# Tuning a nanobody against a Paenibacillus DinB-like protein

The starting design is a 120-residue nanobody (VHH) modelled against a DinB-like domain-containing protein from an unclassified Paenibacillus.

Target sequence: MMQSLTEETGDRKYSPGKWSIKEVLGHVADTERIMAYRMLCIARGDRTPLPGYDENEYMAGASFAASGLSDILKDYSAVRCSTLTLLRGIMEEAWLRTGTANNGLISARALAAIIAGHERHHIHIIQERYLSIV

Starting design: QVQLQESGGGSVQAGGSLRLSCVASGSISNLDVVDWYRQAPGKQRELVAGITGDSNTAYGDFVKGRFTISRDNAKNTVYLQMDSLKPEDTAVYYCAAIAFSGSSGYRSYWGHGTQVTVSS

The predicted pose of the binder on its target:
């Protein structure tokens, strides 16, 4: 679990030029906020085209390396809580609505799946590459 | 890079059946979300059916139990079984997937489409 991470481990990188664990966790939280915003708009029937974003620009602007791991984890948890309450309020028919994000057609349900899959992917990488047992 | 390839389209008489396949290939580690869309001439592209990595399914209202979406994770393939086809089902069918490619993230991918023609 992420709660077992320490400040020392949070600064770990598995290769030069790769993000630290803190930066990966911050990126996951940033992405969840953006996908949840897209999900909200589309589920509400707002058909305004939604822009893309550049994750590297967000990383550069965020300075996660200078933040404490505990603060990053607090934000991570708050974002997830917000996402979960949004999910509970979306009606069956609203999940099937579609809109345009980053110039691509996507449904509200697909955005919920992206949030879960994106986290699963990065947790797997942290476990396999940053915290390797072997 | 990830590629999606649809197959199984063709011509069939009303009341017939077709099975569409969407196969993901390339640098892919999993196929988390797959949706089938269709677009008839002069119409907007519309969601037909979707399936998640944990096999949750959703169907557009016009399907009315005639279509079944399923997945074979070992083959990175998603199927759309289309039964009791009607001329109104005539369209180009596209698969769209959220899939992981490389270490850099999840991306949305689209196939090139497969034509389904249902004659009366």
């Amino acid at each position: 679990m992420m709660q077992s991470l320490t400040e020392e481990t949070g600064d770990r990188k598995y290769s030069p030029g790769k993000w630290s664990i803190k930066e990966v966790l911050g990126h996951v939280a940033d992405t969840e906020r953006i996908m949840a915003y897209r999900m909200l708009c589309i589920a509400r029937g707002d058909r305004t085209p939604l822009p893309g974003y550049d994750e590297n620009e967000y990383m550069a602007g965020a300075s996660f390396a200078a933040s404490g791991l505990s603060d990053i984890l607090k934000d991570y948890s708050a974002v997830r809580c917000s996402t979960l309450t949004l999910l509970r309020g979306i009606m069956e028919e609203a999940w099937l609505r579609t809109g345009t994000a980053n110039n691509g057609l996507i449904s509200a349900r697909a955005l919920a799946a992206i949030i879960a899959g994106h986290e699963r992917h990065h947790i797997h990488i942290i476990q396999e590459r940053y915290l390797s047992i072997v | 890079q990830v590629q999606l390839q649809e197959s199984g389209g063709g011509s069939v008489q009303a009341g017939g059946s077709l099975r569409l396949s969407c196969v993901a290939s390339g640098s892919i580690s999993n196929l988390d979300v797959v949706d089938w869309y269709r677009q008839a001439p002069g119409k907007q592209r519309e969601l037909v059916a979707g399936i998640t990595g944990d096999s949750n399914t959703a169907y557009g209202d016009f399907v009315k139990g005639r279509f079944t979406i399923s997945r074979d994770n070992a083959k990175n393939t998603v199927y759309l079984q289309m039964d009791s086809l009607k001329p109104e089902d005539t369209a180009v069918y596209y698969c769209a997937a959220i899939a992981f490619s490389g270490s850099s993230g999840y991306r949305s991918y689209w196939g090139h489409g497969t034509q389904v023609t249902v004659s009366s």

Residues are numbered sequentially along each chain, not by an antibody scheme. All structures and outcomes here are computed, and none has been measured.

In the binder's CDR1 loop, Asp32 and Asp35 form salt bridges with target Arg120 and Arg109, respectively, while Val33 rests against target Ala110 and Ala113. Ala58 in CDR2 also meets target Arg109. In CDR3, Ile98 lies against target Ile114, Phe100 against target His121, and Tyr106 against target Gly117 and His118. Framework residues Tyr37, Arg45, Leu47 and Trp110 cover a target patch formed by Leu96, Thr98 and Leu105.

## Trial 1: D35W

Problem: Explain whether the D35W variant gains or loses predicted affinity compared with the starting design, the first incumbent.

Solution: It loses a great deal of predicted affinity. Binder Asp35 pairs with target Arg109, whereas the tryptophan variant cannot be placed reliably on the target. Lost charge pairing and added bulk are both plausible causes.

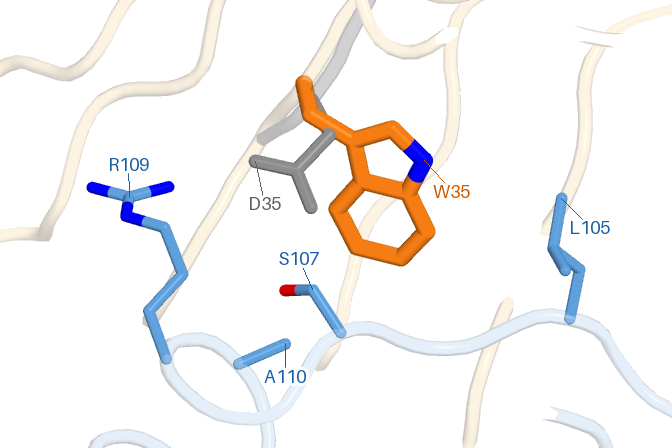
D35W overlaid on the earlier pose, with the old side chain gray, the new one orange, and target Leu105, Ser107, Arg109 and Ala110 blue. Here and below, any dashes link polar atoms that lie close in one sampled model; some don't hold up in repeat predictions, and the text doesn't count them.

## Trial 2: A99S

Problem: Should I prioritize A99S when choosing which binders to make?

Solution: Yes, prioritize it; predicted binding rises, and this variant becomes the incumbent. Neither side chain at this CDR3 position touches the target consistently, but the pose shifts. Binder Phe100 moves from target His121 to Ala113, Ile114 and Gly117, while binder Tyr106 stops packing against that glycine. The benefit is probably indirect.

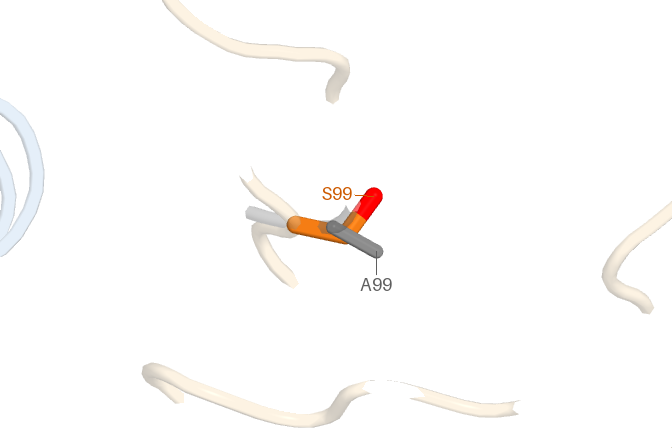
A99S, with no target residue near enough to draw.

## Trial 3: F100W

Problem: Should F100W be avoided?

Solution: Yes, predicted binding drops. Binder Phe100 sits against target Ala113, Ile114 and Gly117, whereas tryptophan lies against target His118. Binder Ser104 also loses its backbone hydrogen bond to target Glu55. The larger ring may fit poorly on the helical surface that phenylalanine covers.

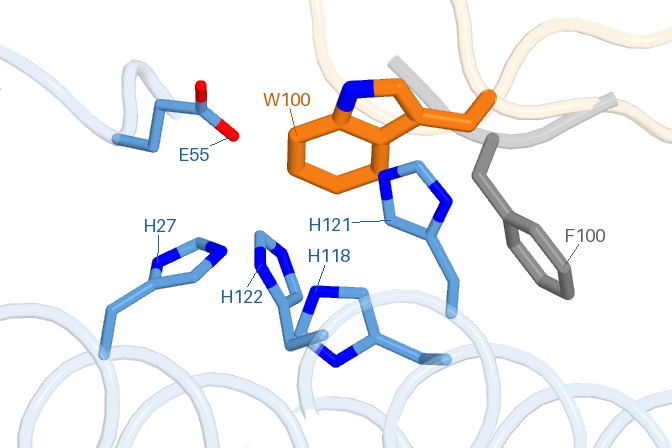
F100W near target His27, Glu55, His118, His121 and His122, with the old binder overlaid on the new pose.

## Trial 4: T57Q

Problem: Does the T57Q variant show enhanced predicted affinity over the incumbent?

Solution: No, predicted affinity is comparable, and binder Thr57 stays. Both polar side chains only graze target Arg109 from CDR2, which suggests that neither contributes much to the interface.

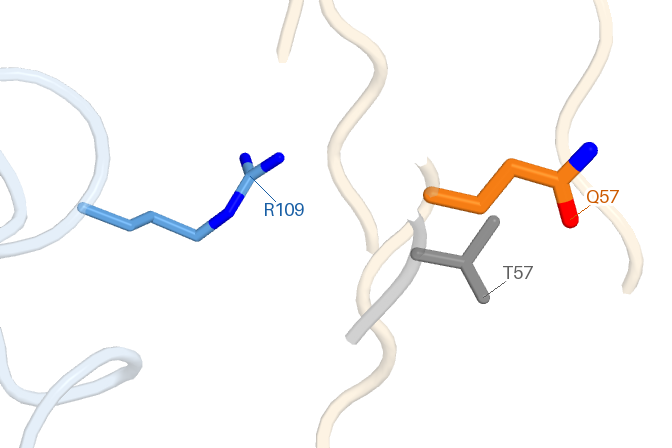
T57Q beside target Arg109.

## Trial 5: G50R

Problem: In terms of modelled binding, is G50R an improvement or a regression over the incumbent?

Solution: A large predicted regression. Gly50 in CDR2 lies just within reach of target Arg109, and the variant has no dependable bound arrangement. A long, positive side chain here probably crowds the interface and repels the target's arginine.

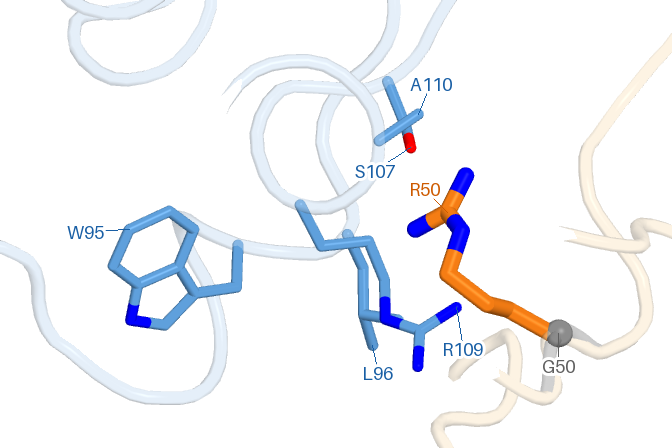
G50R overlaid on the earlier pose, near target Trp95, Leu96, Ser107, Arg109 and Ala110.

## Trial 6: Y106R

Problem: Explain whether Y106R gains or loses predicted affinity compared with the incumbent.

Solution: It loses predicted affinity sharply. In the incumbent, binder Tyr106 nestles against target Met35, Ile106 and Ile114 and hydrogen-bonds to target Arg38. Arginine makes only glancing contacts, and the packing of binder Val33 and Phe100 changes. A flexible cation seems ill suited to a hydrophobic patch bordered by another positive charge.

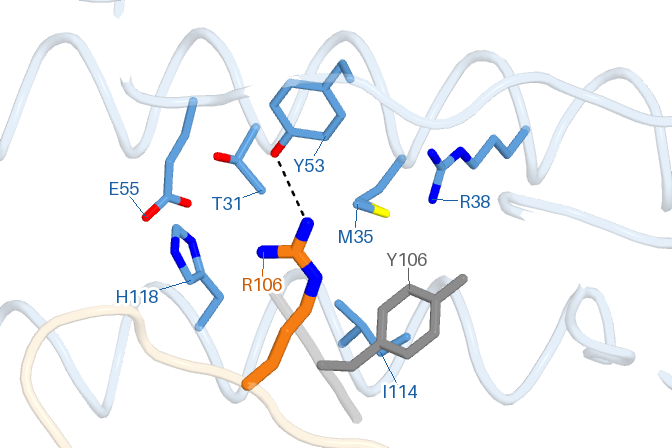
Y106R among target residues including Met35, Arg38, Tyr53, Ile114 and His118.

## Trial 7: G102L

Problem: Should I prioritize G102L when choosing which binders to make?

Solution: No, deprioritize it; predicted binding falls. Gly102 in CDR3 skims target His118, His121 and His122. Leucine reaches target Ile125, but binder Phe100 leaves target Ala113, Ile114 and Gly117 for His118 and His121. The new hydrophobic contact apparently fails to repay that rearrangement.

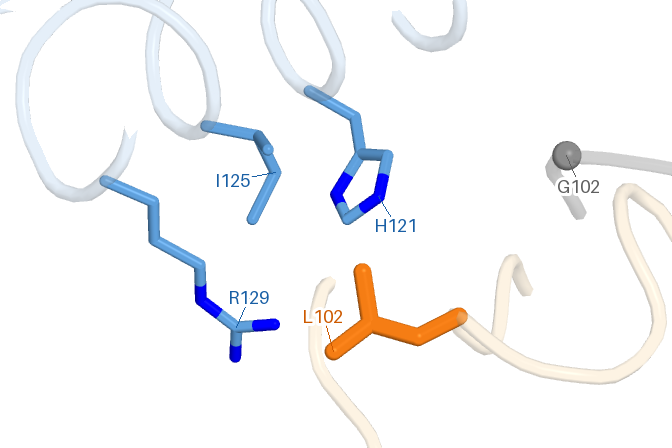
G102L near target His121, Ile125 and Arg129, with the old binder overlaid on the new pose.

## Trial 8: Y59R

Problem: Should Y59R be avoided?

Solution: Not necessarily; it is predicted to be neutral, though the incumbent keeps Tyr59. Either residue at this CDR2 position makes only marginal contact with target Leu96, which may explain why such different chemistry is tolerated.

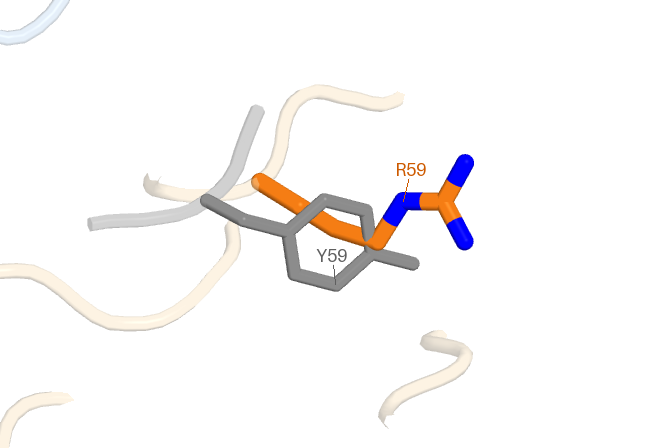
Y59R, with no target residue close enough to show.

## Trial 9: Y106Q

Problem: Does the Y106Q variant show enhanced predicted affinity over the incumbent?

Solution: No, predicted affinity is diminished. Glutamine merely brushes target Arg38 and Asn102, giving up the tyrosine's packing and hydrogen bond. Binder Phe100 slides toward target His118 and His121, and binder Ser104 loses its backbone bond to target Glu55. A polar amide probably cannot replace the ring's broad hydrophobic face.

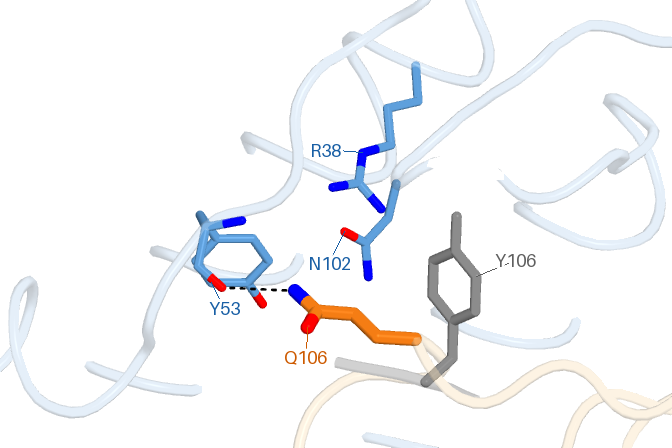
Y106Q near target Arg38, Tyr53 and Asn102, with the old binder overlaid on the new pose.

## Trial 10: G50M

Problem: In terms of modelled binding, is G50M an improvement or a regression over the incumbent?

Solution: A predicted regression. Methionine presses against target Arg109, which glycine hardly reaches, but binder Asn56 loses its backbone hydrogen bond to that arginine. Together with G50R, this suggests that binder position 50 has little room for a long side chain, even an uncharged one.

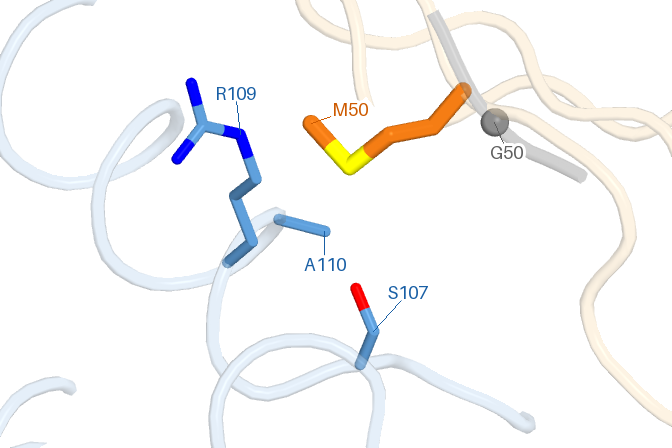
G50M beside target Ser107, Arg109 and Ala110.

## Trial 11: Y106D

Problem: Explain whether Y106D gains or loses predicted affinity compared with the incumbent.

Solution: It loses predicted affinity. Aspartate forms a salt bridge with target Arg38, and both packs against and hydrogen-bonds with target Tyr53 and Asn102. However, the tyrosine's contacts with target Met35, Ile106 and Ile114 disappear. Binder Asn56 also loses its backbone bond to target Arg109, and binder Phe100 leaves target Ala113. The new polar interactions seem worth less than what they displace.

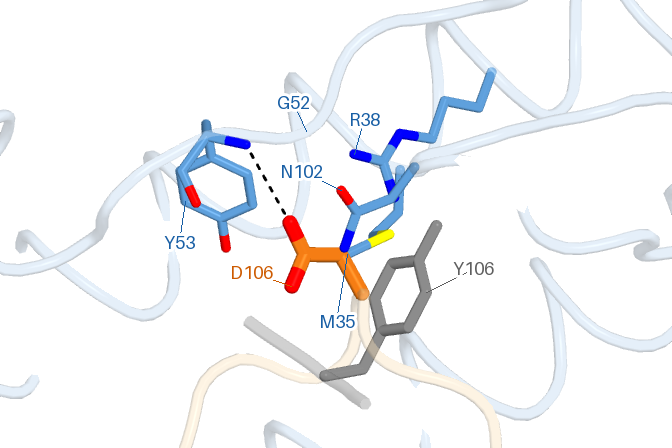
Y106D near target Met35, Arg38, Gly52, Tyr53 and Asn102, with the old binder overlaid on the new pose.

## Trial 12: S108E

Problem: Should I prioritize S108E when choosing which binders to make?

Solution: Yes, prioritize it; predicted binding rises, and the incumbent becomes A99S+S108E. Ser108 in CDR3 has no lasting target contact, and glutamate only grazes target Ile106. Elsewhere, binder Gly102 gains a backbone hydrogen bond to target His121, and binder Phe100 trades target Ala113 for His118. Hydrogen bonds from the binder's Ser104 backbone to target Glu55, and from binder Tyr106 to target Arg38, are lost. These mixed changes do not clearly explain the gain.

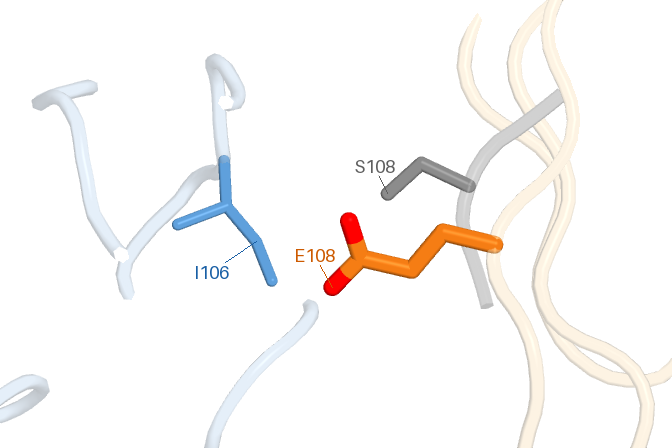
S108E beside target Ile106.

## Trial 13: T52I

Problem: Should T52I be avoided?

Solution: No, it boosts predicted binding, and the mutation joins the incumbent. Thr52 in CDR2 scarcely reaches target Arg109 and Ala113, whereas isoleucine packs against both. Binder Phe100 returns from target His118 to Ala113, although binder Val33 loses target Ala110. The larger, nonpolar side chain plausibly suits the alanine's methyl group and the arginine's hydrocarbon stem.

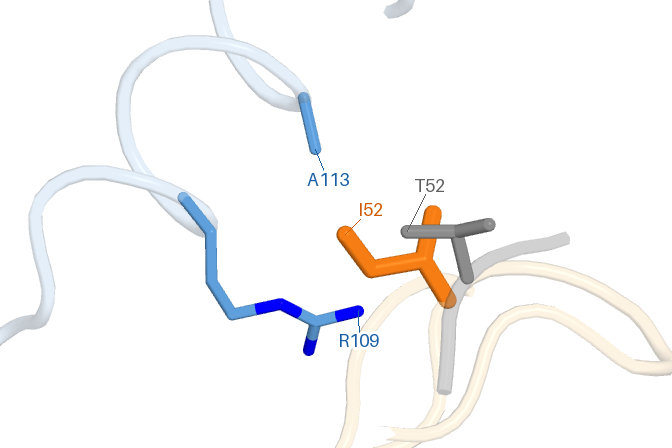
T52I beside target Arg109 and Ala113.

## Trial 14: F100L

Problem: Does the F100L variant show enhanced predicted affinity over the incumbent?

Solution: No, predicted affinity is diminished. Leucine keeps the phenylalanine's target partners, Ala113, Ile114 and Gly117, so these alone do not explain the result. However, binder Gln44 loses its hydrogen bond to target Arg47, and binder Ser104 loses those to target Glu55 and His118. The flat phenyl ring may seat the binder better.

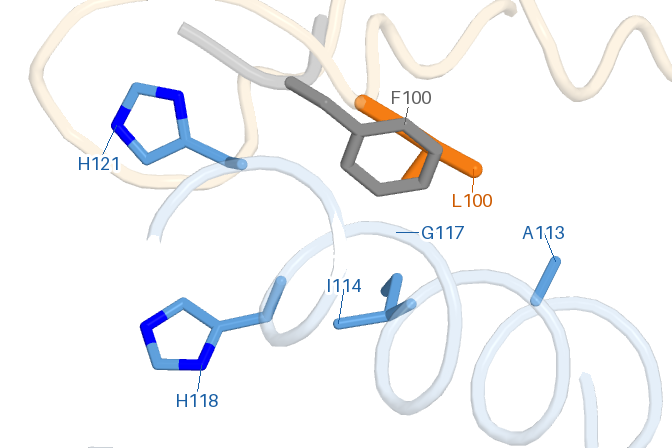
F100L among target Ala113, Ile114, Gly117, His118 and His121.

## Trial 15: G102D

Problem: In terms of modelled binding, is G102D an improvement or a regression over the incumbent?

Solution: A predicted regression. The backbone hydrogen bond from binder Gly102 to target His121 gives way to faint contacts with target His121, Ile125 and Arg129. Binder Ser101 picks up a backbone bond to that histidine, but binder Phe100 shifts off target Ala113, and binder Arg45 loses target Leu105. As with G102L, adding a side chain appears to unsettle the loop.

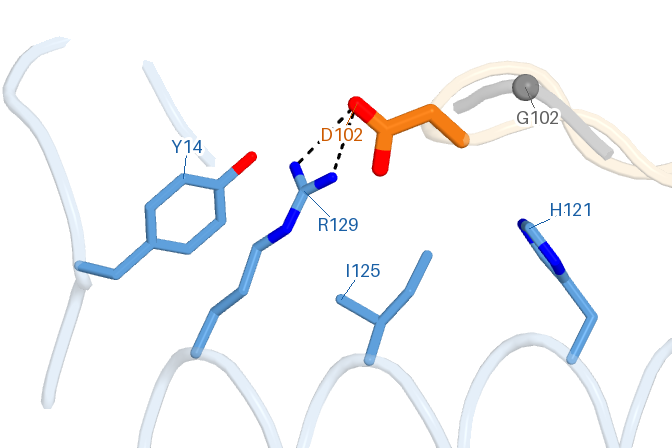
G102D near target Tyr14, His121, Ile125 and Arg129.

## The final design and what the target wants

The best design is T52I+A99S+S108E, which is predicted to bind far better than the start and has a confidently modelled interface.

Final sequence: QVQLQESGGGSVQAGGSLRLSCVASGSISNLDVVDWYRQAPGKQRELVAGIIGDSNTAYGDFVKGRFTISRDNAKNTVYLQMDSLKPEDTAVYYCAAISFSGSSGYREYWGHGTQVTVSS

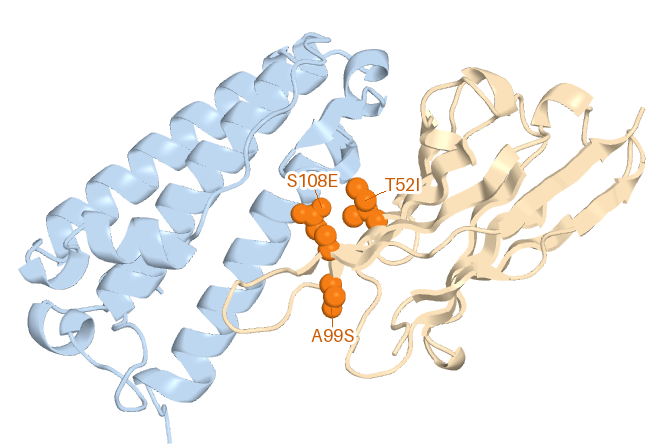
The final complex, with the target pale blue, the binder pale orange, and the T52I+A99S+S108E side chains as orange spheres.

The predictions favor nonpolar coverage of the target's helical surface from Arg109 to Gly117, supplied by binder Ile52, Ala58, Ile98 and Phe100. Phenylalanine is preferred to tryptophan or leucine at binder position 100. At binder position 106, tyrosine lies against target Met35 and Ile114 and outperforms arginine, glutamine and aspartate.

Around this core, framework Tyr37, Arg45, Leu47 and Trp110 cover the target patch of Leu96, Thr98 and Leu105. Binder Gln44, Asn56 and Gly102 hydrogen-bond to target Arg47, Arg109 and His121, respectively, and binder Ser104 to target Glu55 and His118.

The predictions also favor binder Ser99 and Glu108, despite their scant direct contact, and are indifferent to the mutations tried at binder positions 57 and 59. They argue against tryptophan in place of binder Asp35, and for keeping binder Gly50 and Gly102, where every added side chain tried lowers expected binding.